Side-chain substitutions in a minibinder against ZapD

The binder covered a mostly helical surface of the cell division protein ZapD from Burkholderia pseudomallei, where nonpolar side chains lay among charged residues, a short loop and the chain's C-terminus. Every structure and outcome here was computed, not measured, with binding predicted from a model's assessment of the interface.

Target sequence: MILYEYPFNERIRTLLRLEDLFERFTFFVAQEDAREHHVALTTLFEISEVAGRADLKSDLMKELERQRQTLAPFRGNPGIEQNALEAVLGEIEQTLANLAQMQGKTGQHLIDNEWLASIRSRAVIPGGTCKFDLPSYYAWQQWPAEQRRHDIAKWAMPLLPLRDAAMIVLRLARESGQASKVMAMQGSYQQMLSGRTYQLMQVRVPPELRVIPEASANKYMLWVRFTAQDGDVRPRAVDIDVPFQLTLCNL

Starting 65-residue binder: VEERFGGRSSEERRREALLEAAREMLRSAEEALDRADPGDRRRLRRLLRWARMLIRLLERIMRRR

Computed backbone of the complex, before any changes:
Amino acid sequence: MILYEYPFNERIRTLLRLEDLFERFTFFVAQEDAREHHVALTTLFEISEVAGRADLKSDLMKELERQRQTLAPFRGNPGIEQNALEAVLGEIEQTLANLAQMQGKTGQHLIDNEWLASIRSRAVIPGGTCKFDLPSYYAWQQWPAEQRRHDIAKWAMPLLPLRDAAMIVLRLARESGQASKVMAMQGSYQQMLSGRTYQLMQVRVPPELRVIPEASANKYMLWVRFTAQDGDVRPRAVDIDVPFQLTLCNL
Amino acid sequence: VEERFGGRSSEERRREALLEAAREMLRSAEEALDRADPGDRRRLRRLLRWARMLIRLLERIMRRR
């Protein structure tokens, strides 16, 4: 099954974008080649920009505090296993503490580093980071891969509290829904939301069908429409019946 | 190079114990949910979601996925 995820609001959209960017960052920082570490670094600049545009820290803190206040009354409850409960509450409390310790504007440490700022400003220019443009960056690219990884990890460290909080919130949303087996009759599916507010839609499609879901929603209904992938040509709507799984997620 | 002596084995035993505790928390919360008043159900559902999330995390770490 191929999983597609569609956010219902801008907050979840930002969290999904950060998840994608942090996964890309983690993959490329783990590699050996300086070119791959260049991608890791430019991805870090994207993370900083996305995280800096949203009131993300405050939103994540409010959500995690709400979770903590809901669960804390279970402390001392003889019907609830206390070691697992304390592990959960400890994770929430540590994540909140790490967020609270973040100082200043998100990503400011990257802006204040004049060496990184010069790389960032040149990276948006086609061919802008050649060795004649940035000889000190070129020298750094010749360092052992482990030393480059150490530097990149150091520069990422101030953003990790947001990553950790974002991942917890997304995982929690994904745990909220139950998958339903449904059929898109002649490639289209509609469902009323019945006054419920959701955060995230998951669509799971059999890969052998070679179809792509396009999904949208408003406050009353959701739509899923399938298109056929045809090489490098724009996908076209299908009119066959498509079985898929639908999951609606909430916080 | 990572050492494979008592610290790692001790941490593995701790993770196994926590996984079993999380499964017990899930089971007890499910039983409580069947008997709960509507107000208590919301809090218990949230506890269930956290228990499931913790279980999945520990299972993934222990299987190295």

The binder met ZapD through two helices. Each mutant was made from, and compared with, the best design so far, called the template.

The first mutant changed arginine 43 to tyrosine and arginine 52 to leucine, both in the second helix. Arg43 had rested on target Thr70 and Phe74, while Arg52 grazed target Glu175. Predicted affinity decreased sharply. No reliable pose emerged, and neither substitution could be singled out.

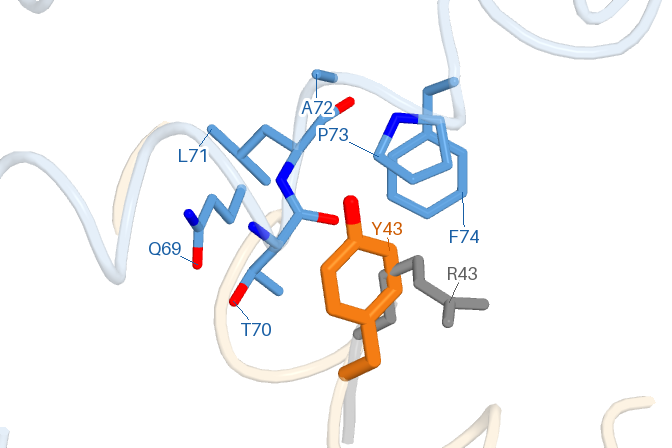
Arginine 43 to tyrosine, overlaid on the template near target Thr70 and Phe74, with the old side chain gray, the new orange and target residues blue. These views use one predicted model apiece and draw its polar contacts as dashes; the text follows the consensus of the predictions, so the two can differ.

Next, glutamate 24 to glutamine was paired with tryptophan 50 to tyrosine. Glu24 had touched target Glu81; Trp50 had hydrogen-bonded to target Gln67 and sat among Leu71, Val88, Ile92, Ile168 and Leu172. A large decrease in predicted affinity followed. The binder could not be placed confidently, possibly because this nonpolar pocket was less well filled.

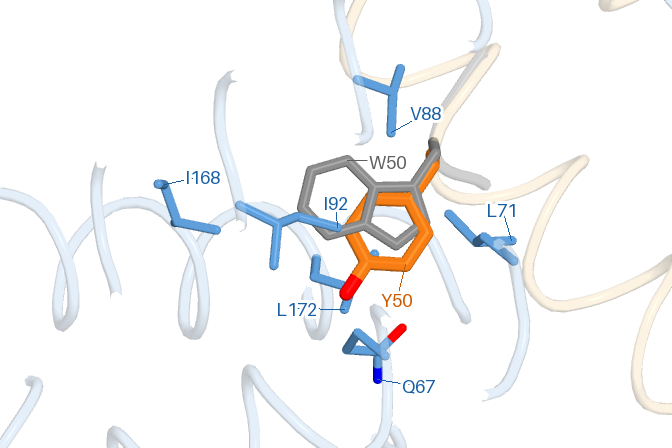
Tryptophan 50 to tyrosine, overlaid near target Gln67, Val88 and Ile92.

Alanine 21 to threonine altered a first-helix residue lying against target Glu81. Predicted affinity fell steeply. Thr21 met target Asn83 and Ala84 instead, while binder Leu18 and Met25 lost target Ala87 and Ile80, respectively. The branched side chain may have nudged the helix out of position.

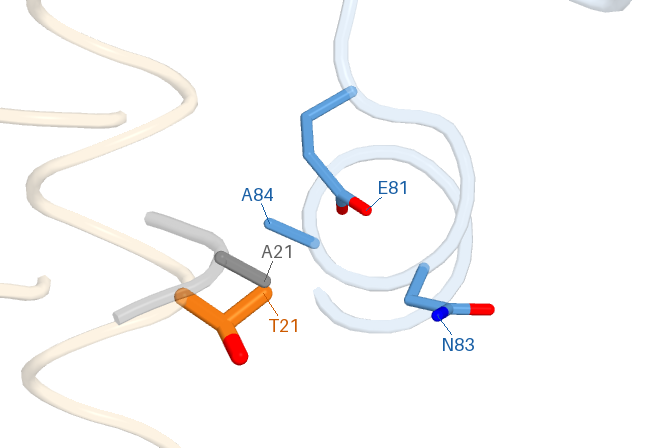
Alanine 21 to threonine beside target Glu81, Asn83 and Ala84.

Tryptophan 50 to tyrosine was then tested alone, in the pocket beside target Gln67. Predicted affinity decreased greatly, leaving no dependable pose. This substitution was thus enough to explain the earlier paired loss, probably because tyrosine cannot reproduce the indole ring's breadth and hydrogen-bond geometry.

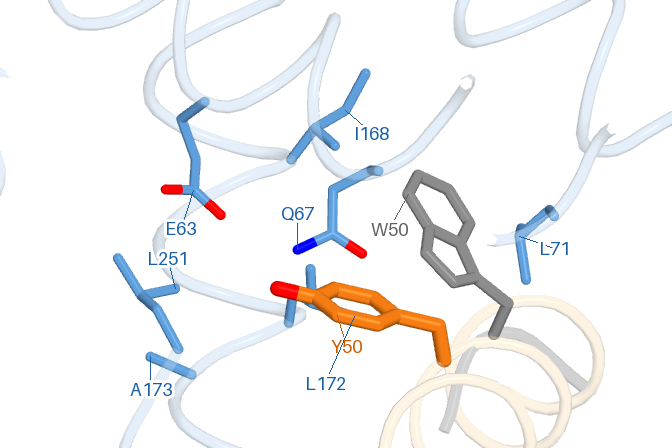
Tryptophan 50 to tyrosine, overlaid near target Leu71, Ile168 and Leu172.

Serine 28 to glutamine came with leucine 54 to lysine. Ser28 had hydrogen-bonded to the backbone of target Gly79, and Leu54 had brushed target Ala84 and Val88. The pair lowered predicted affinity markedly, and the pose became uncertain. A charge near nonpolar Val88 could be costly, although the lysine was not tested alone.

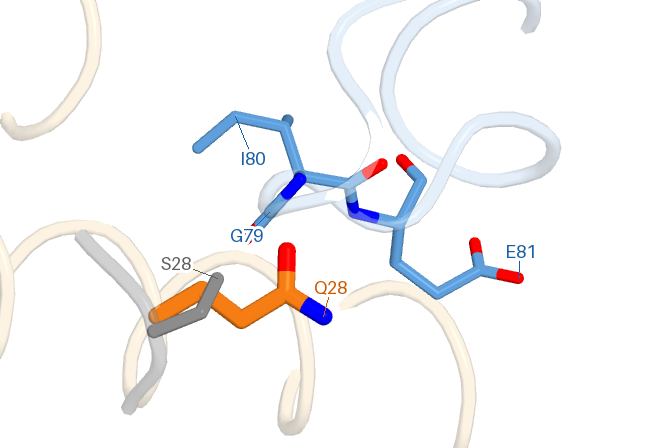
Serine 28 to glutamine, overlaid near target Gly79, Ile80 and Glu81.

Alanine 22 to glycine removed a methyl group that just reached target Ala84. Predicted affinity decreased. Gly22 made no consistent contact, and binder Ala21 shifted from target Glu81 to Ala84. Glycine's flexibility may have loosened the first helix.

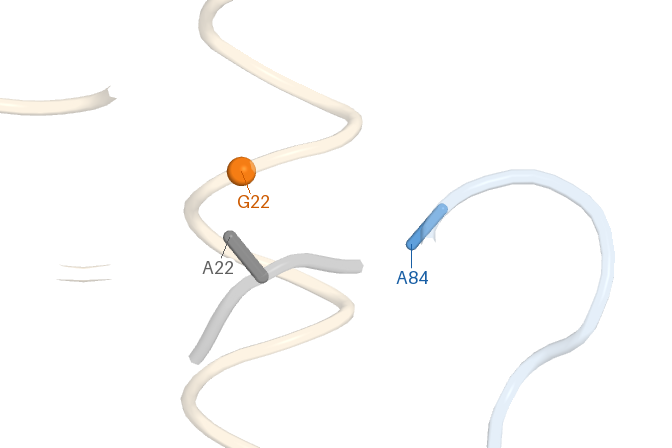
Alanine 22 to glycine beside target Ala84.

Arginine 46 to leucine replaced a second-helix residue that lay on target Gln67, Thr70 and Leu71, close to the positive charge of Arg66. Predicted affinity increased, and this mutant became the template. Leu46 kept that packing without the charge, so relief of repulsion was the likely cause.

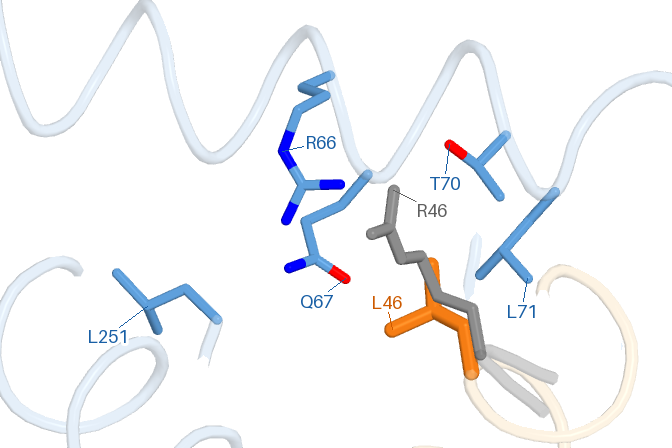
Arginine 46 to leucine among target Arg66, Gln67, Thr70 and Leu71.

The next mutant combined leucine 18 to valine with methionine 53 to glutamine. Leu18 had contacted target Ala87, and Met53 target Arg171 and Leu172. There was a large drop in predicted affinity, with no trustworthy pose. Shorter reach at position 18, added polarity at 53, or both could have been responsible.

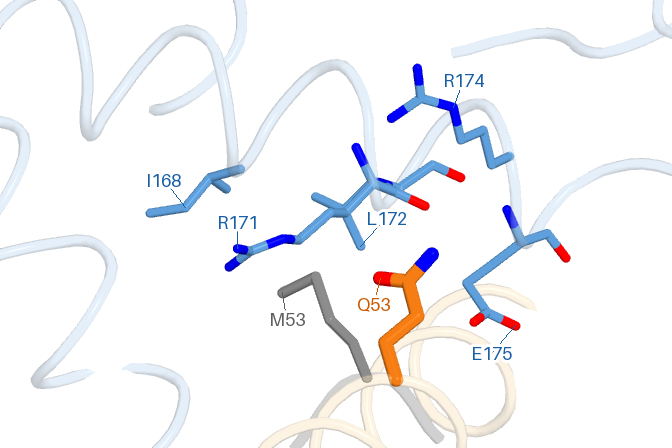
Methionine 53 to glutamine, overlaid near target Arg171 and Leu172.

Glycine 6 to serine, in a loop position without lasting target contact, accompanied methionine 25 to glutamine. Met25 had nestled against target Ile80, Ala84 and Leu85. Predicted affinity decreased strongly. The arrangement was left unresolved; a polar amide on this nonpolar patch seemed the likelier cause, though it was not isolated.

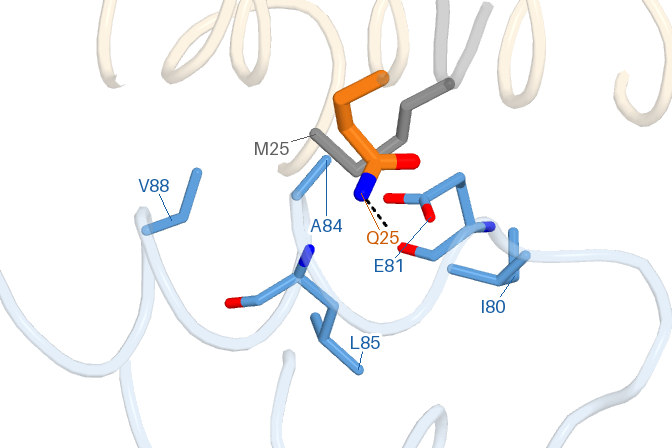
Methionine 25 to glutamine beside target Ile80, Ala84 and Leu85.

Glutamate 24 to lysine was made together with arginine 49 to alanine. Glu24 had lain against the similarly charged target Glu81. Arg49 had hydrogen-bonded to the target backbone at Leu172 and Asn250 and touched Glu175 and Ser176. Predicted affinity rose, and both substitutions entered the template. Lys24 stayed against Glu81, and Ala49 made only glancing contacts. Binder Leu46 gained target Leu251, and binder Arg52 bonded to the backbone of target Glu175. Removing repulsion at Glu81 plausibly helped, but the credit could not be divided.

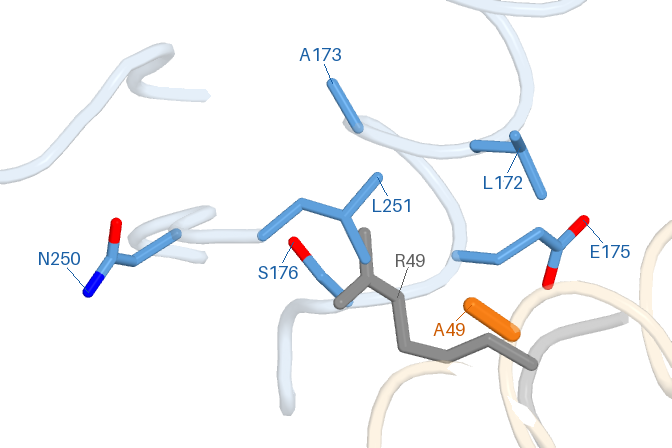
Arginine 49 to alanine near target Leu172, Glu175, Asn250 and Leu251.

Methionine 25 to tyrosine changed the residue covering target Ile80, Ala84 and Leu85. The result was a steep decrease in predicted affinity. Tyr25 retained Ile80 and Ala84 but lost Leu85, suggesting that a rigid, polar-tipped ring fitted this patch less well than flexible methionine.

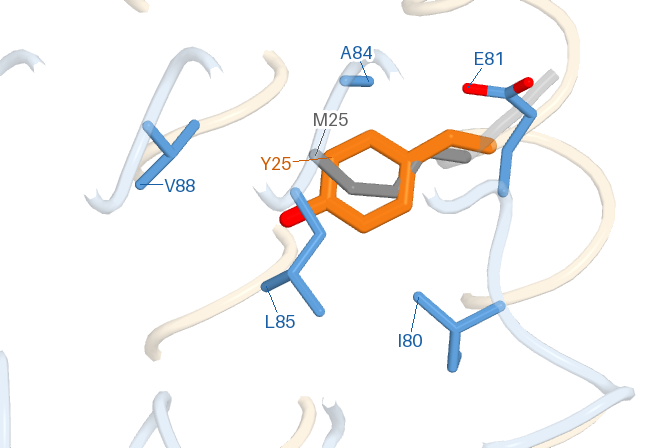
Methionine 25 to tyrosine beside target Ile80, Ala84 and Leu85.

Leucine 47 to glutamine altered a second-helix residue seated on target Leu71, Phe74 and Ile80. Predicted affinity fell far below the template's. No convincing pose was found, consistent with the cost of burying an amide among side chains that offer no hydrogen-bond partner.

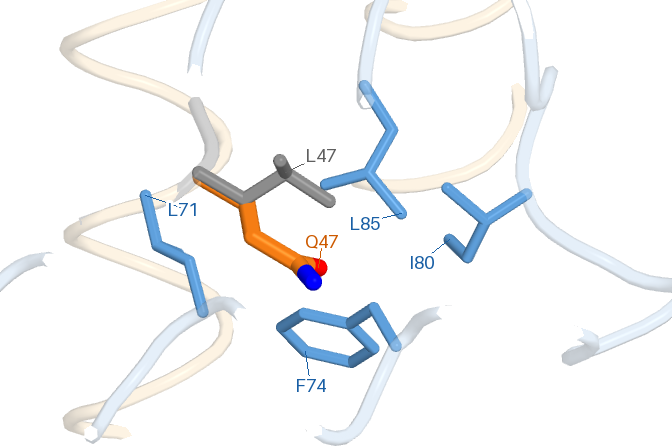
Leucine 47 to glutamine, overlaid near target Leu71, Phe74 and Ile80.

Serine 28 to glutamine returned, now with methionine 53 to phenylalanine. Ser28 had bonded to the backbone of target Gly79, while Met53 had touched target Ile168, Arg171 and Leu172. The combination increased predicted affinity and was carried forward. Gln28 lay along the target loop, hydrogen-bonding to the backbone at Gly79 and Glu81. Phe53 kept methionine's partners, and binder Leu54 settled against target Ala84. Longer polar reach and a broader nonpolar face may each have contributed. The result also pointed to Lys54 as the likelier problem in the earlier Gln28 mutant.

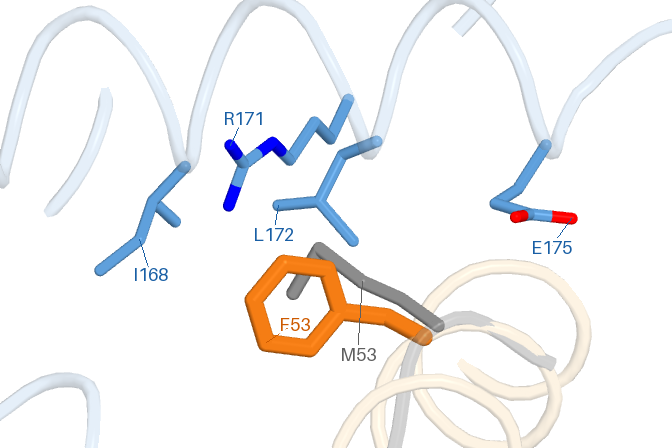
Methionine 53 to phenylalanine beside target Ile168, Arg171 and Leu172.

Leucine 46 to histidine was paired with tryptophan 50 to isoleucine. Leu46 had touched target Gln67, Thr70, Leu71 and Leu251, and Trp50 had occupied its pocket beside Gln67. Predicted affinity decreased sharply. His46 kept leucine's partners, but Ile50 lost the Gln67 hydrogen bond and contact with target Glu91, Ile92 and Ile168. An underfilled pocket was the more evident explanation, although histidine may have contributed.

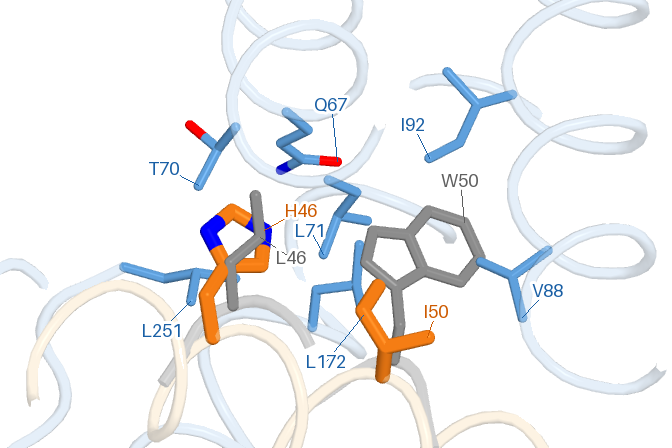
Leucine 46 to histidine and tryptophan 50 to isoleucine among target Gln67, Leu71, Val88 and Leu251.

Alanine 22 to tryptophan came with arginine 42 to tyrosine. Ala22 had skimmed target Ala84, and Arg42 had sat near the likewise positive target Arg66. Predicted affinity went down. Trp22 bonded to the Ala84 backbone and touched target Ala87; Tyr42 bonded to Arg66 and touched target Thr70 and Leu251. These gains did not explain the outcome, though binder Leu18 and Ala21 lost contacts, perhaps displaced by the bulky tryptophan.

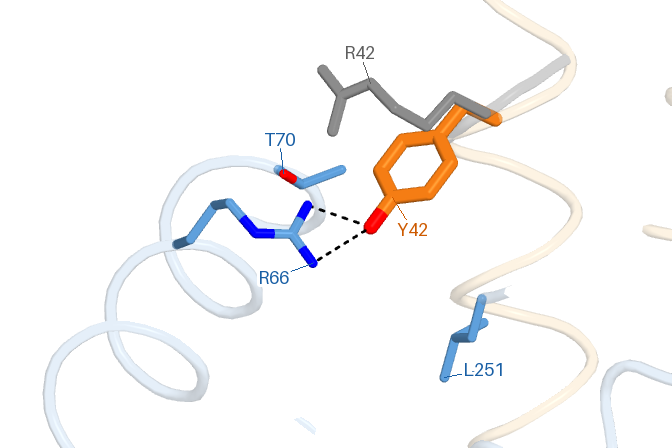
Arginine 42 to tyrosine near target Arg66, Thr70 and Leu251.

The best design carried Lys24, Gln28, Leu46, Ala49 and Phe53. Its interface was modelled with confidence, and its predicted affinity was far above the starting binder's.

Final sequence: VEERFGGRSSEERRREALLEAARKMLRQAEEALDRADPGDRRRLRLLLAWARFLIRLLERIMRRR

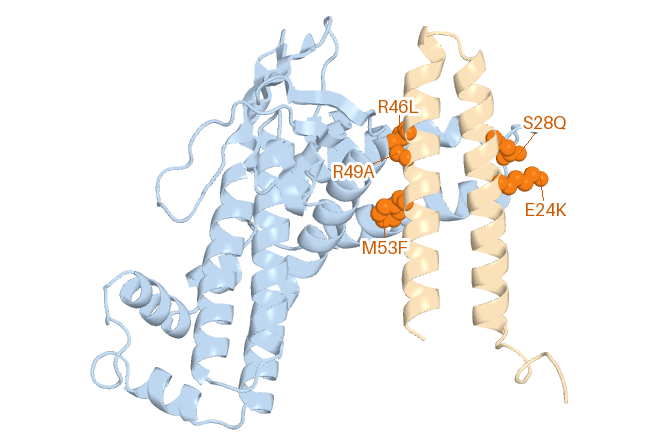
The final complex, with the target pale blue, the binder pale orange and the substituted side chains as orange spheres.

Overall, the predictions favored a nonpolar binder core: Trp50 in the pocket beside target Gln67, Leu47 against target Leu71 and Phe74, and flexible Met25 on target Ile80 and Leu85. Around it, they preferred uncharged Leu46 near target Arg66 and alanine at binder positions 21 and 22. Lys24 beside target Glu81 was favored together with a small Ala49, as was Gln28 bonding to the target loop together with a hydrophobic Phe53. They disfavored smaller residues at position 50, polar side chains in the core, and branching at 21 or glycine at 22, and they did not reliably reward added contacts.